Researcher: How does a nanobody grip a mostly helical surface where greasy and aromatic side chains lie among acidic ones? Covering the first kind can cost the second their water. The target is an RNA polymerase alpha subunit C-terminal domain-containing protein from Bradyrhizobium.

Target sequence: MHVSSGFAQTIELPELSEDADLRILDLEIEKLEKSDTYPYGLTRNKLDKLREAGFATIGQLADATDAELLRIDTIGTKSLNRIKDVVYQAIWM

Starting nanobody: QVQLQESGGGLVQAGGSLRLSCAASGRTSDIWLVGWFRQAPGKEREFVAAVKWSSESSYNADSVKGRFTISRDNAKNTVSLQMNSLKPEDTAVYYCAAIVRSRGDGTYKKYWGQGTQVTVSS

Backbone model:
């Protein structure tokens, strides 16, 4: 699934360039929440489980290993893939 | 500063294979992620695959899952994209990109290569 340009516009980030620092990784994971303007985001319940497991920022979540995420109750392979899809699209696009 | 140079593109028949390489130079010790992107004429740039530099953990976009494999060789500071079972819709300019993590302040910088053309004929 591709989210062609929704995340940065949704959270009103400054225009990014090759020379600009990326501040997305410092944002709280709740910025990834599914909404009417960001329908590809993560559900609040999933974000709550990630927060409870100690993931506070998008950078920390992107840094997580598959094993770390799979240890979280209710996070199986489908949820893992969904989290990676949302996180990588937010970081790169 | 990180510089990225793609290689390995070319013309191939449908069903064929190609292996792209991305050579990284400069301050490569801080590379966190490397990814491949592609852009076909008249279309937006599309994510293809990414790999974490340190752990070799990787992710492939659904459109290429099972056909493309991203990998890295830390000894040569290179990342490769093995592309199998190629289709005409895979025709695009393929770009390598890297994210370098600054340790002191949590900022990240994104670097792009110049791109390499892949053309898949039917």
């Amino acid at each position: 699934m591709h989210v062609s340009s929704g995340f940065a516009q949704t959270i009103e980030l400054p225009e990014l360039s090759e020379d600009a620092d990326l501040r997305i990784l410092d944002l709280e994971i709740e910025k990834l929440e599914k909404s009417d303007t960001y329908p590809y985001g993560l559900t609040r319940n999933k974000l709550d489980k990630l927060r409870e497991a100690g993931f506070a920022t998008i950078g920390q979540l992107a840094d997580a290993t598959d094993a770390e995420l799979l240890r979280i109750d209710t996070i199986g392979t489908k949820s893992l893939n969904r989290i990676k899809d949302v996180v990588y699209q937010a970081i790169w696009m | 500063q990180v510089q990225l140079q793609e290689s390995g593109g070319g013309l191939v028949q449908a069903g064929g294979s190609l292996r792209l390489s991305c050579a990284a130079s400069g301050r490569t010790s801080d590379i966190w992620l490397v990814g491949w992107f592609r852009q076909a004429p008249g279309k937006e740039r599309e994510f293809v695959a990414a790999v974490k530099w340190s752990s070799e953990s990787s992710y492939n976009a659904d459109s290429v899952k099972g056909r493309f494999t991203i990998s890295r060789d830390n000894a040569k500071n290179t990342v490769s994209l093995q592309m199998n079972s190629l289709k005409p819709e895979d025709t695009a300019v393929y770009y390598c990109a890297a994210i370098v993590r600054s340790r002191g302040d949590g900022t990240y910088k994104k670097y792009w290569g110049q791109g390499t053309q892949v053309t898949v004929s039917s």

Modeller: Every structure and binding outcome here is computed, not measured. Numbering runs sequentially along each chain, not by an antibody scheme. All mutations are in the nanobody, and each mutant is compared with the working design, the best so far.

Researcher: Take Lys52→Pro, Gly106→Ala and Tyr108→Asp. Lys52 in CDR2 hydrogen-bonds to the backbone of target Ala62, Asp63 and Ala64. In CDR3, Gly106 grazes target Leu22 and Asp26, while Tyr108 rests on target Leu22 and Leu25.

Modeller: This mutant is predicted to bind worse, with no reliable pose. Proline cannot donate lysine's hydrogen bonds and aspartate is a poor partner for leucines, so either could contribute.

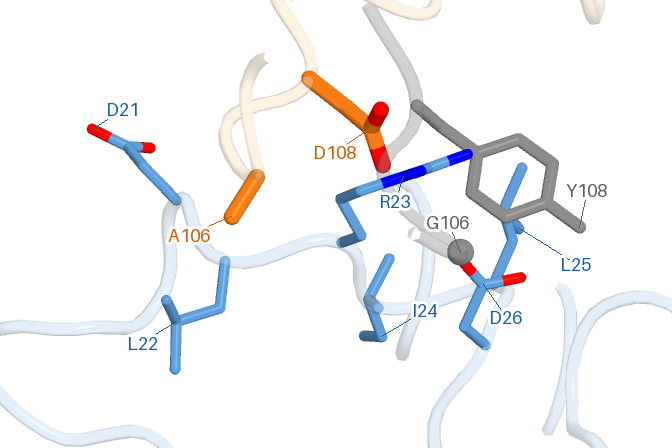
Tyr108→Asp and Gly106→Ala near target Leu22, Leu25 and Asp26, with old side chains gray, new ones orange and target residues blue. Only one of the repeated predictions is pictured each time, with dashes for its possible hydrogen bonds; the text goes by what most predictions agree on, which may be fewer bonds.

Researcher: What about Leu33→Val with Asp105→Trp? Leu33 in CDR1 lies against target Trp92, and Asp105 in CDR3 only brushes target Arg23 and Asp26.

Modeller: Predicted binding is worse, and the placement is uncertain. Valine may fall short of the target's indole ring, or the added tryptophan may disturb CDR3.

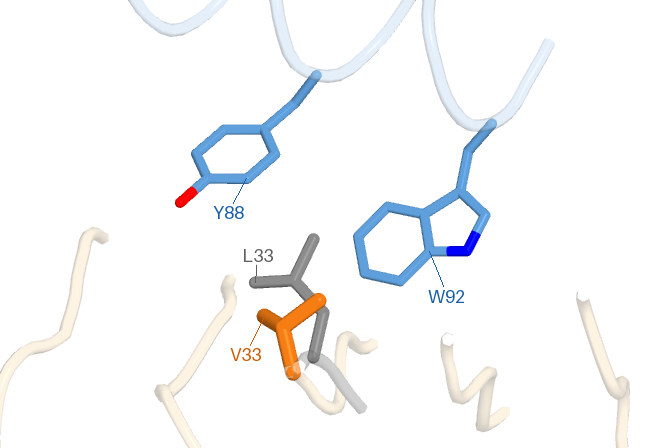
Leu33→Val beside target Tyr88 and Trp92.

Researcher: Consider Leu33→Gln, Lys109→Arg and Lys110→Arg. In CDR3, Lys109 skims target Leu22, and Lys110 hydrogen-bonds to the backbone of target Trp92, the residue Leu33 leans on.

Modeller: The trio is predicted to bind better and becomes the working design. Gln33 hydrogen-bonds to target Trp92, Arg109 forms a salt bridge with target Asp19, and Arg110 meets target Leu22 and the Ile91 backbone. Framework Phe47 also settles against target Trp92 and Met93. Long polar side chains may suit this mixed surface, though none can be credited alone.

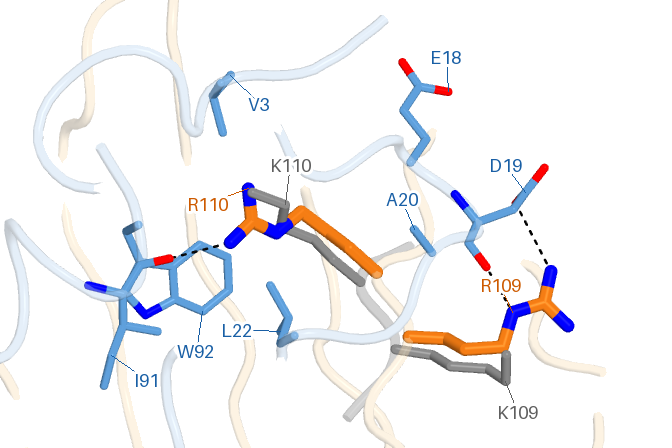
Lys110→Arg and Lys109→Arg near target Asp19, Leu22, Ile91 and Trp92.

Researcher: And Gly35→Asp with Tyr108→Leu? Gly35 in CDR1 hardly reaches target Trp92; Tyr108 covers target Leu22 and Leu25.

Modeller: The pair is predicted to bind much worse and has no dependable pose. Aspartate may force a charge into a tight space, and leucine offers less surface than a ring.

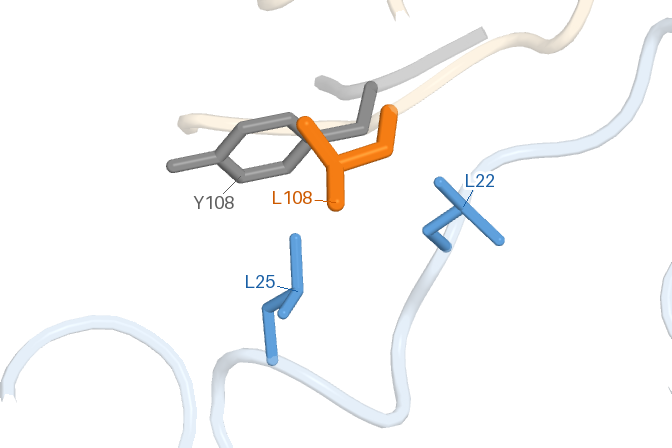
Tyr108→Leu, overlaid on the earlier pose, beside target Leu22 and Leu25.

Researcher: How do Trp32→Leu, Lys52→Leu and Ser58→Thr fare? Trp32 in CDR1 spans target Leu25, Ala62, Asp63 and Ile91, hydrogen-bonding to that aspartate. Lys52 bonds to the nearby target backbone, and Ser58 in CDR2 has a backbone hydrogen bond to target Lys84.

Modeller: They are predicted to bind worse. No convincing pose emerges, so lost hydrogen bonds around target Asp63 are only a possible cause.

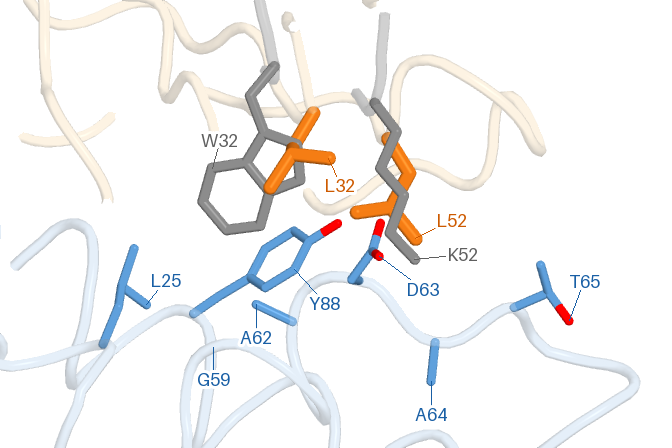
Lys52→Leu and Trp32→Leu near target Leu25, Ala62, Asp63 and Ala64.

Researcher: What of Tyr59→His, Arg110→Gly and Tyr111→Leu? Tyr59 in CDR2 lies along target Lys84, Asp85 and Tyr88, hydrogen-bonding to the aspartate. Arg110 touches target Leu22 and Ile91, while Tyr111 in CDR3 has no lasting contact.

Modeller: Binding is predicted to be far worse, with the pose unresolved. Shrinking the side chains at 59 and 110 probably weakens both sides of the interface at once.

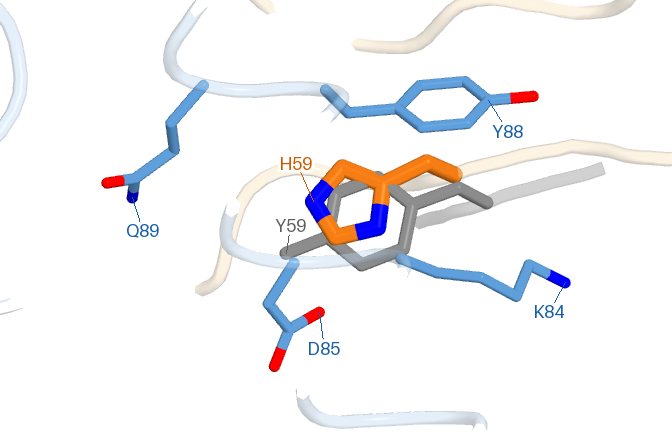
Tyr59→His beside target Lys84, Asp85, Tyr88 and Gln89.

Researcher: Suppose the only mutation is Tyr108→Trp, where tyrosine sits on target Leu22 and Leu25.

Modeller: That is predicted to bind much better, and it joins the working design. Trp108 keeps both leucines and adds a hydrogen bond to target Asp26, although framework Trp112 loses touch with target Val3. Indole seems well matched here, with a broad face for hydrocarbon and an NH for the neighbouring carboxylate.

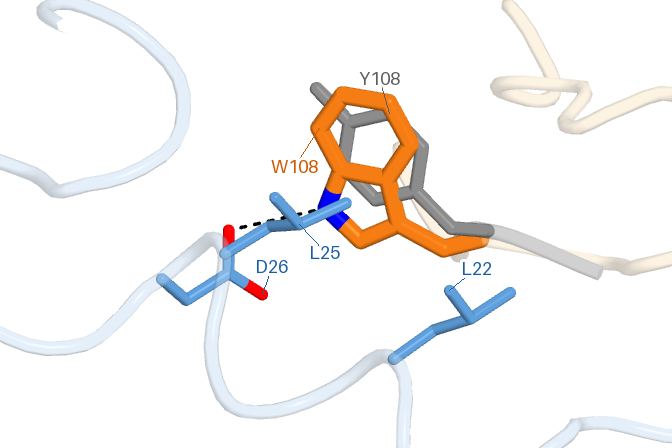
Tyr108→Trp beside target Leu22, Leu25 and Asp26.

Researcher: Then Gln33→Arg, Ala50→Glu and Arg109→Tyr? Gln33 hydrogen-bonds to target Trp92, Ala50 in CDR2 nestles against target Tyr88 and Trp92, and Arg109 now just grazes target Leu22.

Modeller: This mutant is predicted to bind far worse. Arg33 reaches the target Ala62 backbone, Glu50 hydrogen-bonds to target Trp92, and Tyr109 meets target Ala20. But the nanobody shifts, and Trp108 loses its bond to target Asp26. Burying charges beside the target's aromatic rings may cost more than the new contacts repay.

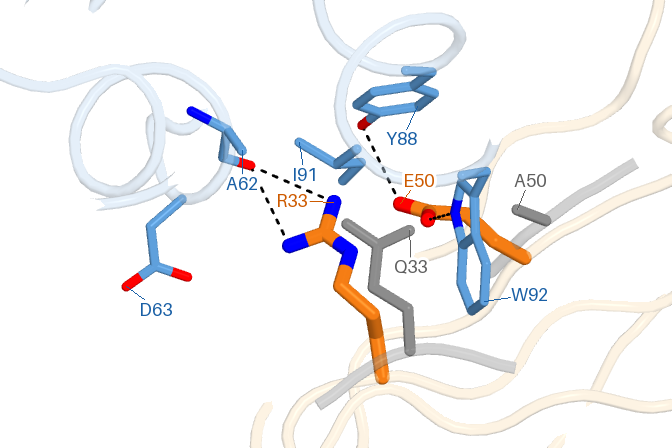
Gln33→Arg and Ala50→Glu near target Ala62, Tyr88, Ile91 and Trp92.

Researcher: What does Trp32→Leu do alone? The tryptophan still spans target Leu25, Ala62, Asp63 and Ile91.

Modeller: It is predicted to bind much worse. Leu32 touches only target Asp63, without a hydrogen bond, and Lys52 loses its bond to that residue's backbone. Gln33 and Ser57 gain contacts, but in this setting they apparently cannot make up for the missing ring.

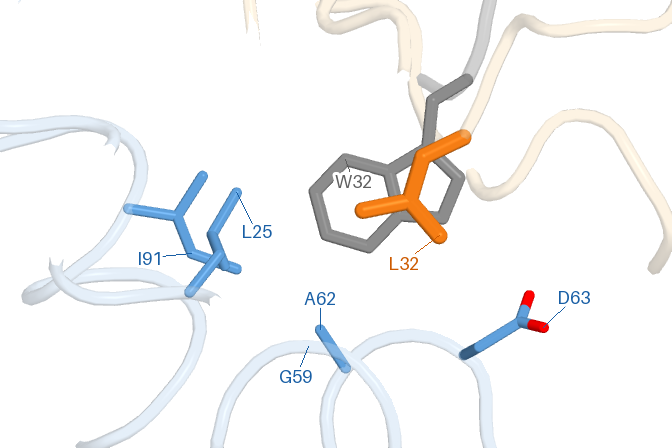
Trp32→Leu near target Leu25, Ala62, Asp63 and Ile91.

Researcher: Consider Ala50→Phe, Lys52→Tyr and Ser58→Trp in CDR2. Ala50 abuts target Tyr88 and Trp92, Lys52 bonds to the backbone around target Asp63, and Ser58 lightly touches target Lys84.

Modeller: Predicted binding is far worse, and no trustworthy pose remains. Crowding is plausible, particularly where alanine already reaches the target.

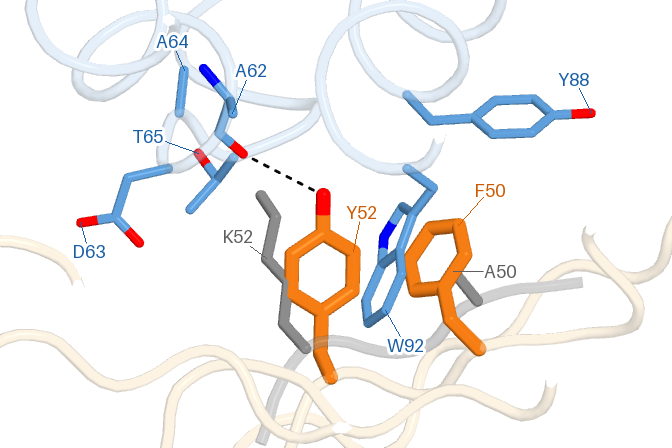
Lys52→Tyr and Ala50→Phe near target Asp63, Tyr88 and Trp92.

Researcher: How about Trp32→Leu, Lys52→Leu and Thr107→Arg? Trp32 and Lys52 both hydrogen-bond to target Asp63, while Thr107 in CDR3 has no steady partner.

Modeller: This combination is predicted to bind better and becomes the working design. The pose shifts, with Leu32 against target Ala62 and Asp63, Leu52 against target Asp63 and Thr65, and Arg107 in a salt bridge with target Asp19. Gln33 gains hydrogen bonds to target Tyr88 and the Ala62 backbone. Leu32 fared badly alone, as did both leucines with Thr58 in an earlier design, so the benefit seems to depend on the surrounding residues.

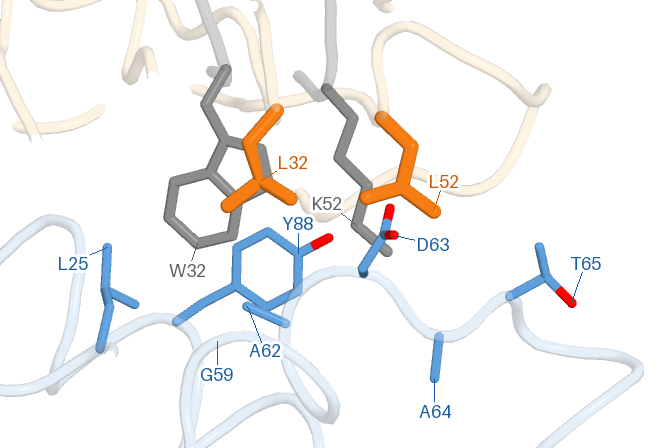
Lys52→Leu and Trp32→Leu near target Ala62, Asp63, Thr65 and Tyr88.

Researcher: What follows from Gly35→Leu, Trp108→Glu and Arg110→Gly? Gly35 sits at the edge of target Trp92, Trp108 engages target Leu22, Leu25 and Asp26, and Arg110 meets target Leu22 and Ile91.

Modeller: The mutant is predicted to bind far worse and cannot be placed reliably. Glutamate would put negative charge near target Asp26, and the mutations probably strip much of the cover from target Leu22.

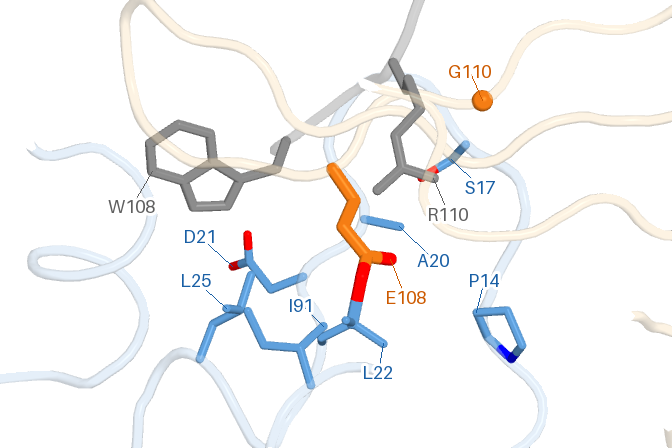
Trp108→Glu and Arg110→Gly near target Leu22, Leu25 and Ile91.

Researcher: And the conservative set Tyr59→Phe, Ile99→Leu and Arg107→Lys? Tyr59 hydrogen-bonds to target Asp85, Ile99 in CDR3 touches target Leu22 and Trp92, and Arg107 pairs with target Asp19.

Modeller: It is predicted to bind much worse. In a shifted pose, Phe59 still touches target Asp85 and Tyr88 but has no hydroxyl to bond with. Leu99 trades target Leu22 for Leu25, and Lys107 finds no stable partner. Similar side chains can differ in just the group or shape that a contact needs.

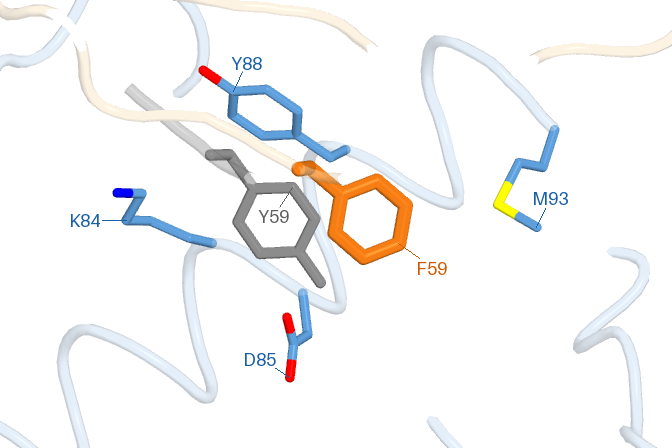
Tyr59→Phe beside target Lys84, Asp85 and Tyr88.

Researcher: What about Ser55→Gly and Glu56→Asp in CDR2? Ser55 brushes target Thr65, and Glu56 makes no persistent contact.

Modeller: The pair is predicted to bind better and is carried into the working design. Gly55 remains marginal, but Asp56 forms a backbone-to-backbone hydrogen bond with target Asp66. Ser54 gains a bond to target Asp63 and Leu32 reaches target Leu25, while some bonds go, including Arg110's to target Ile91. Since the new bond at 56 uses backbone, a change in loop shape is a likelier explanation than charge.

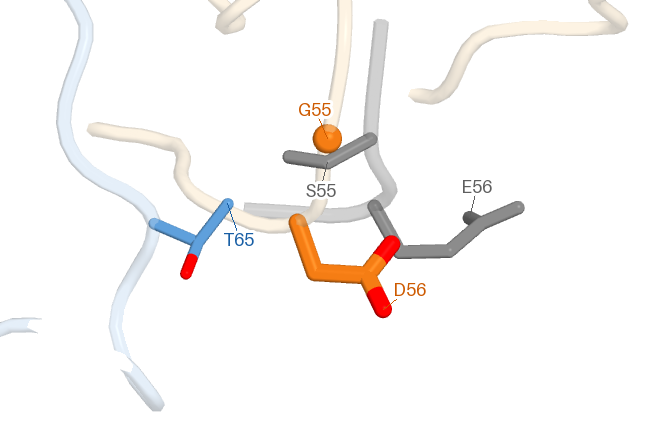
Glu56→Asp and Ser55→Gly near target Thr65.

Researcher: Take Gln33→Leu with Arg109→Lys, both restoring starting residues. Gln33 lies against target Tyr88 and hydrogen-bonds to target Trp92 and the Ala62 backbone; Arg109 skims target Asp19 and Leu22.

Modeller: Binding is predicted to be far worse. Leu33 touches both rings but makes no hydrogen bonds, Lys109 stays peripheral, and Leu52 comes away from target Asp63 and Thr65. The missing amide is the likelier cause, though it is not isolated.

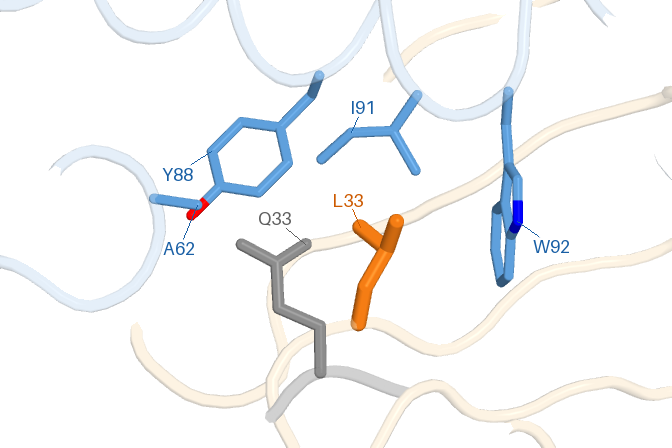
Gln33→Leu near target Ala62, Tyr88 and Trp92.

Researcher: How do Leu32→Asn, Val34→Ile and Ile99→Thr compare? Leu32 contacts target Leu25, Ala62 and Asp63, Val34 in CDR1 grazes target Trp92, and Ile99 touches target Leu22 and Trp92.

Modeller: They are predicted to bind much worse. The pose moves, Asn32 keeps only a hydrogen bond to target Asp63, and Ile34 remains marginal. Thr99 retains its neighbours and adds target Ile91. New salt bridges appear elsewhere, but they may not offset placing polar groups against a greasy patch.

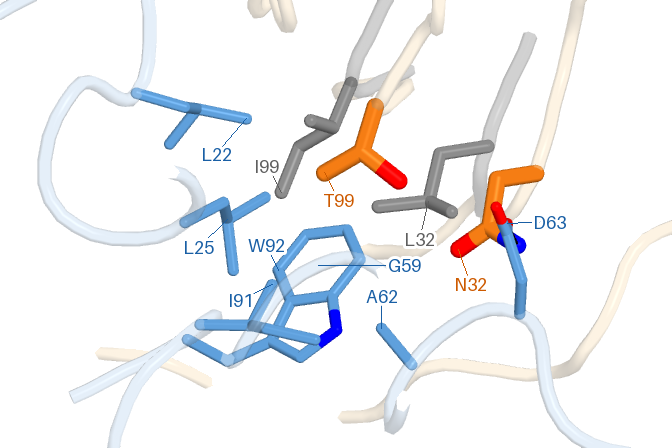
Ile99→Thr and Leu32→Asn near target Leu22, Leu25, Asp63 and Trp92.

Researcher: Suppose Ile99→Phe comes with Arg107→Glu. Ile99 sits against target Leu22 and Trp92, and Arg107 by now has no steady contact.

Modeller: The mutant is predicted to bind far worse, without a credible pose. Phenylalanine may be too bulky, and glutamate could be repelled by the target's acidic residues even without touching them.

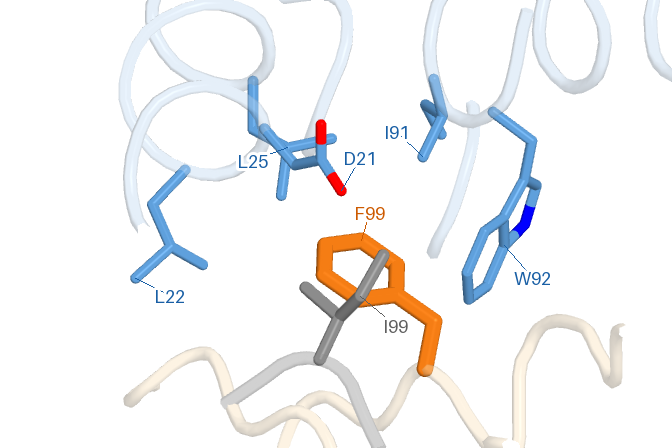
Ile99→Phe near target Leu22, Leu25, Ile91 and Trp92.

Researcher: And Ser57→Gln with Tyr59→Val? Ser57 in CDR2 hydrogen-bonds to target Asp66 and Tyr88. Tyr59 lies along target Lys84 and Tyr88 and bonds to target Asp85 and Gln89.

Modeller: This pair is predicted to bind much worse, and its placement is unclear. Glutamine may be too long for serine's position, while valine lacks both ring and hydroxyl.

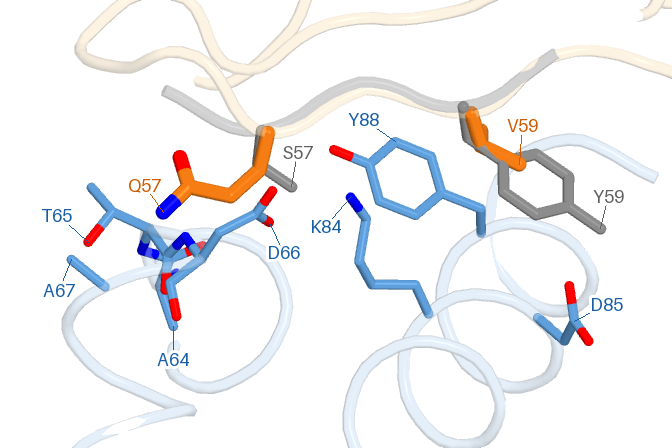
Ser57→Gln and Tyr59→Val, overlaid on the earlier pose, near target Asp66, Lys84, Asp85 and Tyr88.

Researcher: Which design comes out best overall?

Modeller: The one carrying Trp32→Leu, Leu33→Gln, Lys52→Leu, Ser55→Gly, Glu56→Asp, Thr107→Arg, Tyr108→Trp, Lys109→Arg and Lys110→Arg. It is predicted to bind far better than the start, with a confidently modelled interface.

Final nanobody: QVQLQESGGGLVQAGGSLRLSCAASGRTSDILQVGWFRQAPGKEREFVAAVLWSGDSSYNADSVKGRFTISRDNAKNTVSLQMNSLKPEDTAVYYCAAIVRSRGDGRWRRYWGQGTQVTVSS

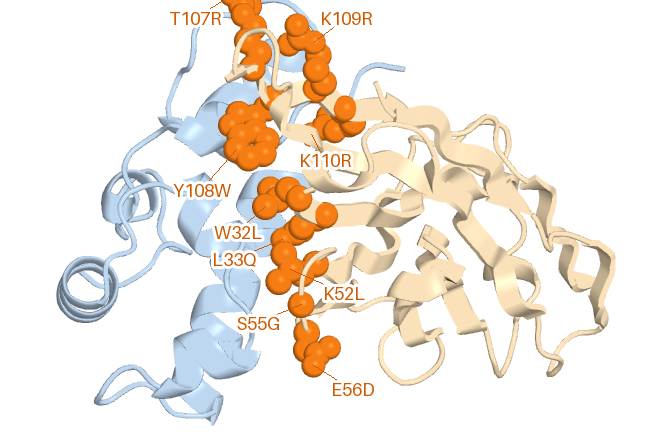
The whole final complex, with the target pale blue, the nanobody pale orange and side chains that differ from the start as orange spheres.

Researcher: So what does this target want from a binder?

Modeller: The predictions favor nonpolar cover with well-placed hydrogen bonds. The clearest case is Trp108, lying on target Leu22 and Leu25 while bonding to target Asp26. Around target Tyr88 and Trp92, they favor an amide at 33, a small residue at 50 and isoleucine at 99, supported by framework Phe37 and Phe47. Ser57 and Tyr59 supply hydroxyls for target Asp66 and Asp85, and Arg110 helps cover target Leu22. Leucines at 32 and 52 suit the area around target Asp63, but only in the right combination.

The predictions argue against acidic residues at 107 or 108, bulk or charge at 35 and 50, and removing the hydroxyl at 59. Those warnings come from grouped mutations, so they are less certain than the preference for tryptophan at 108.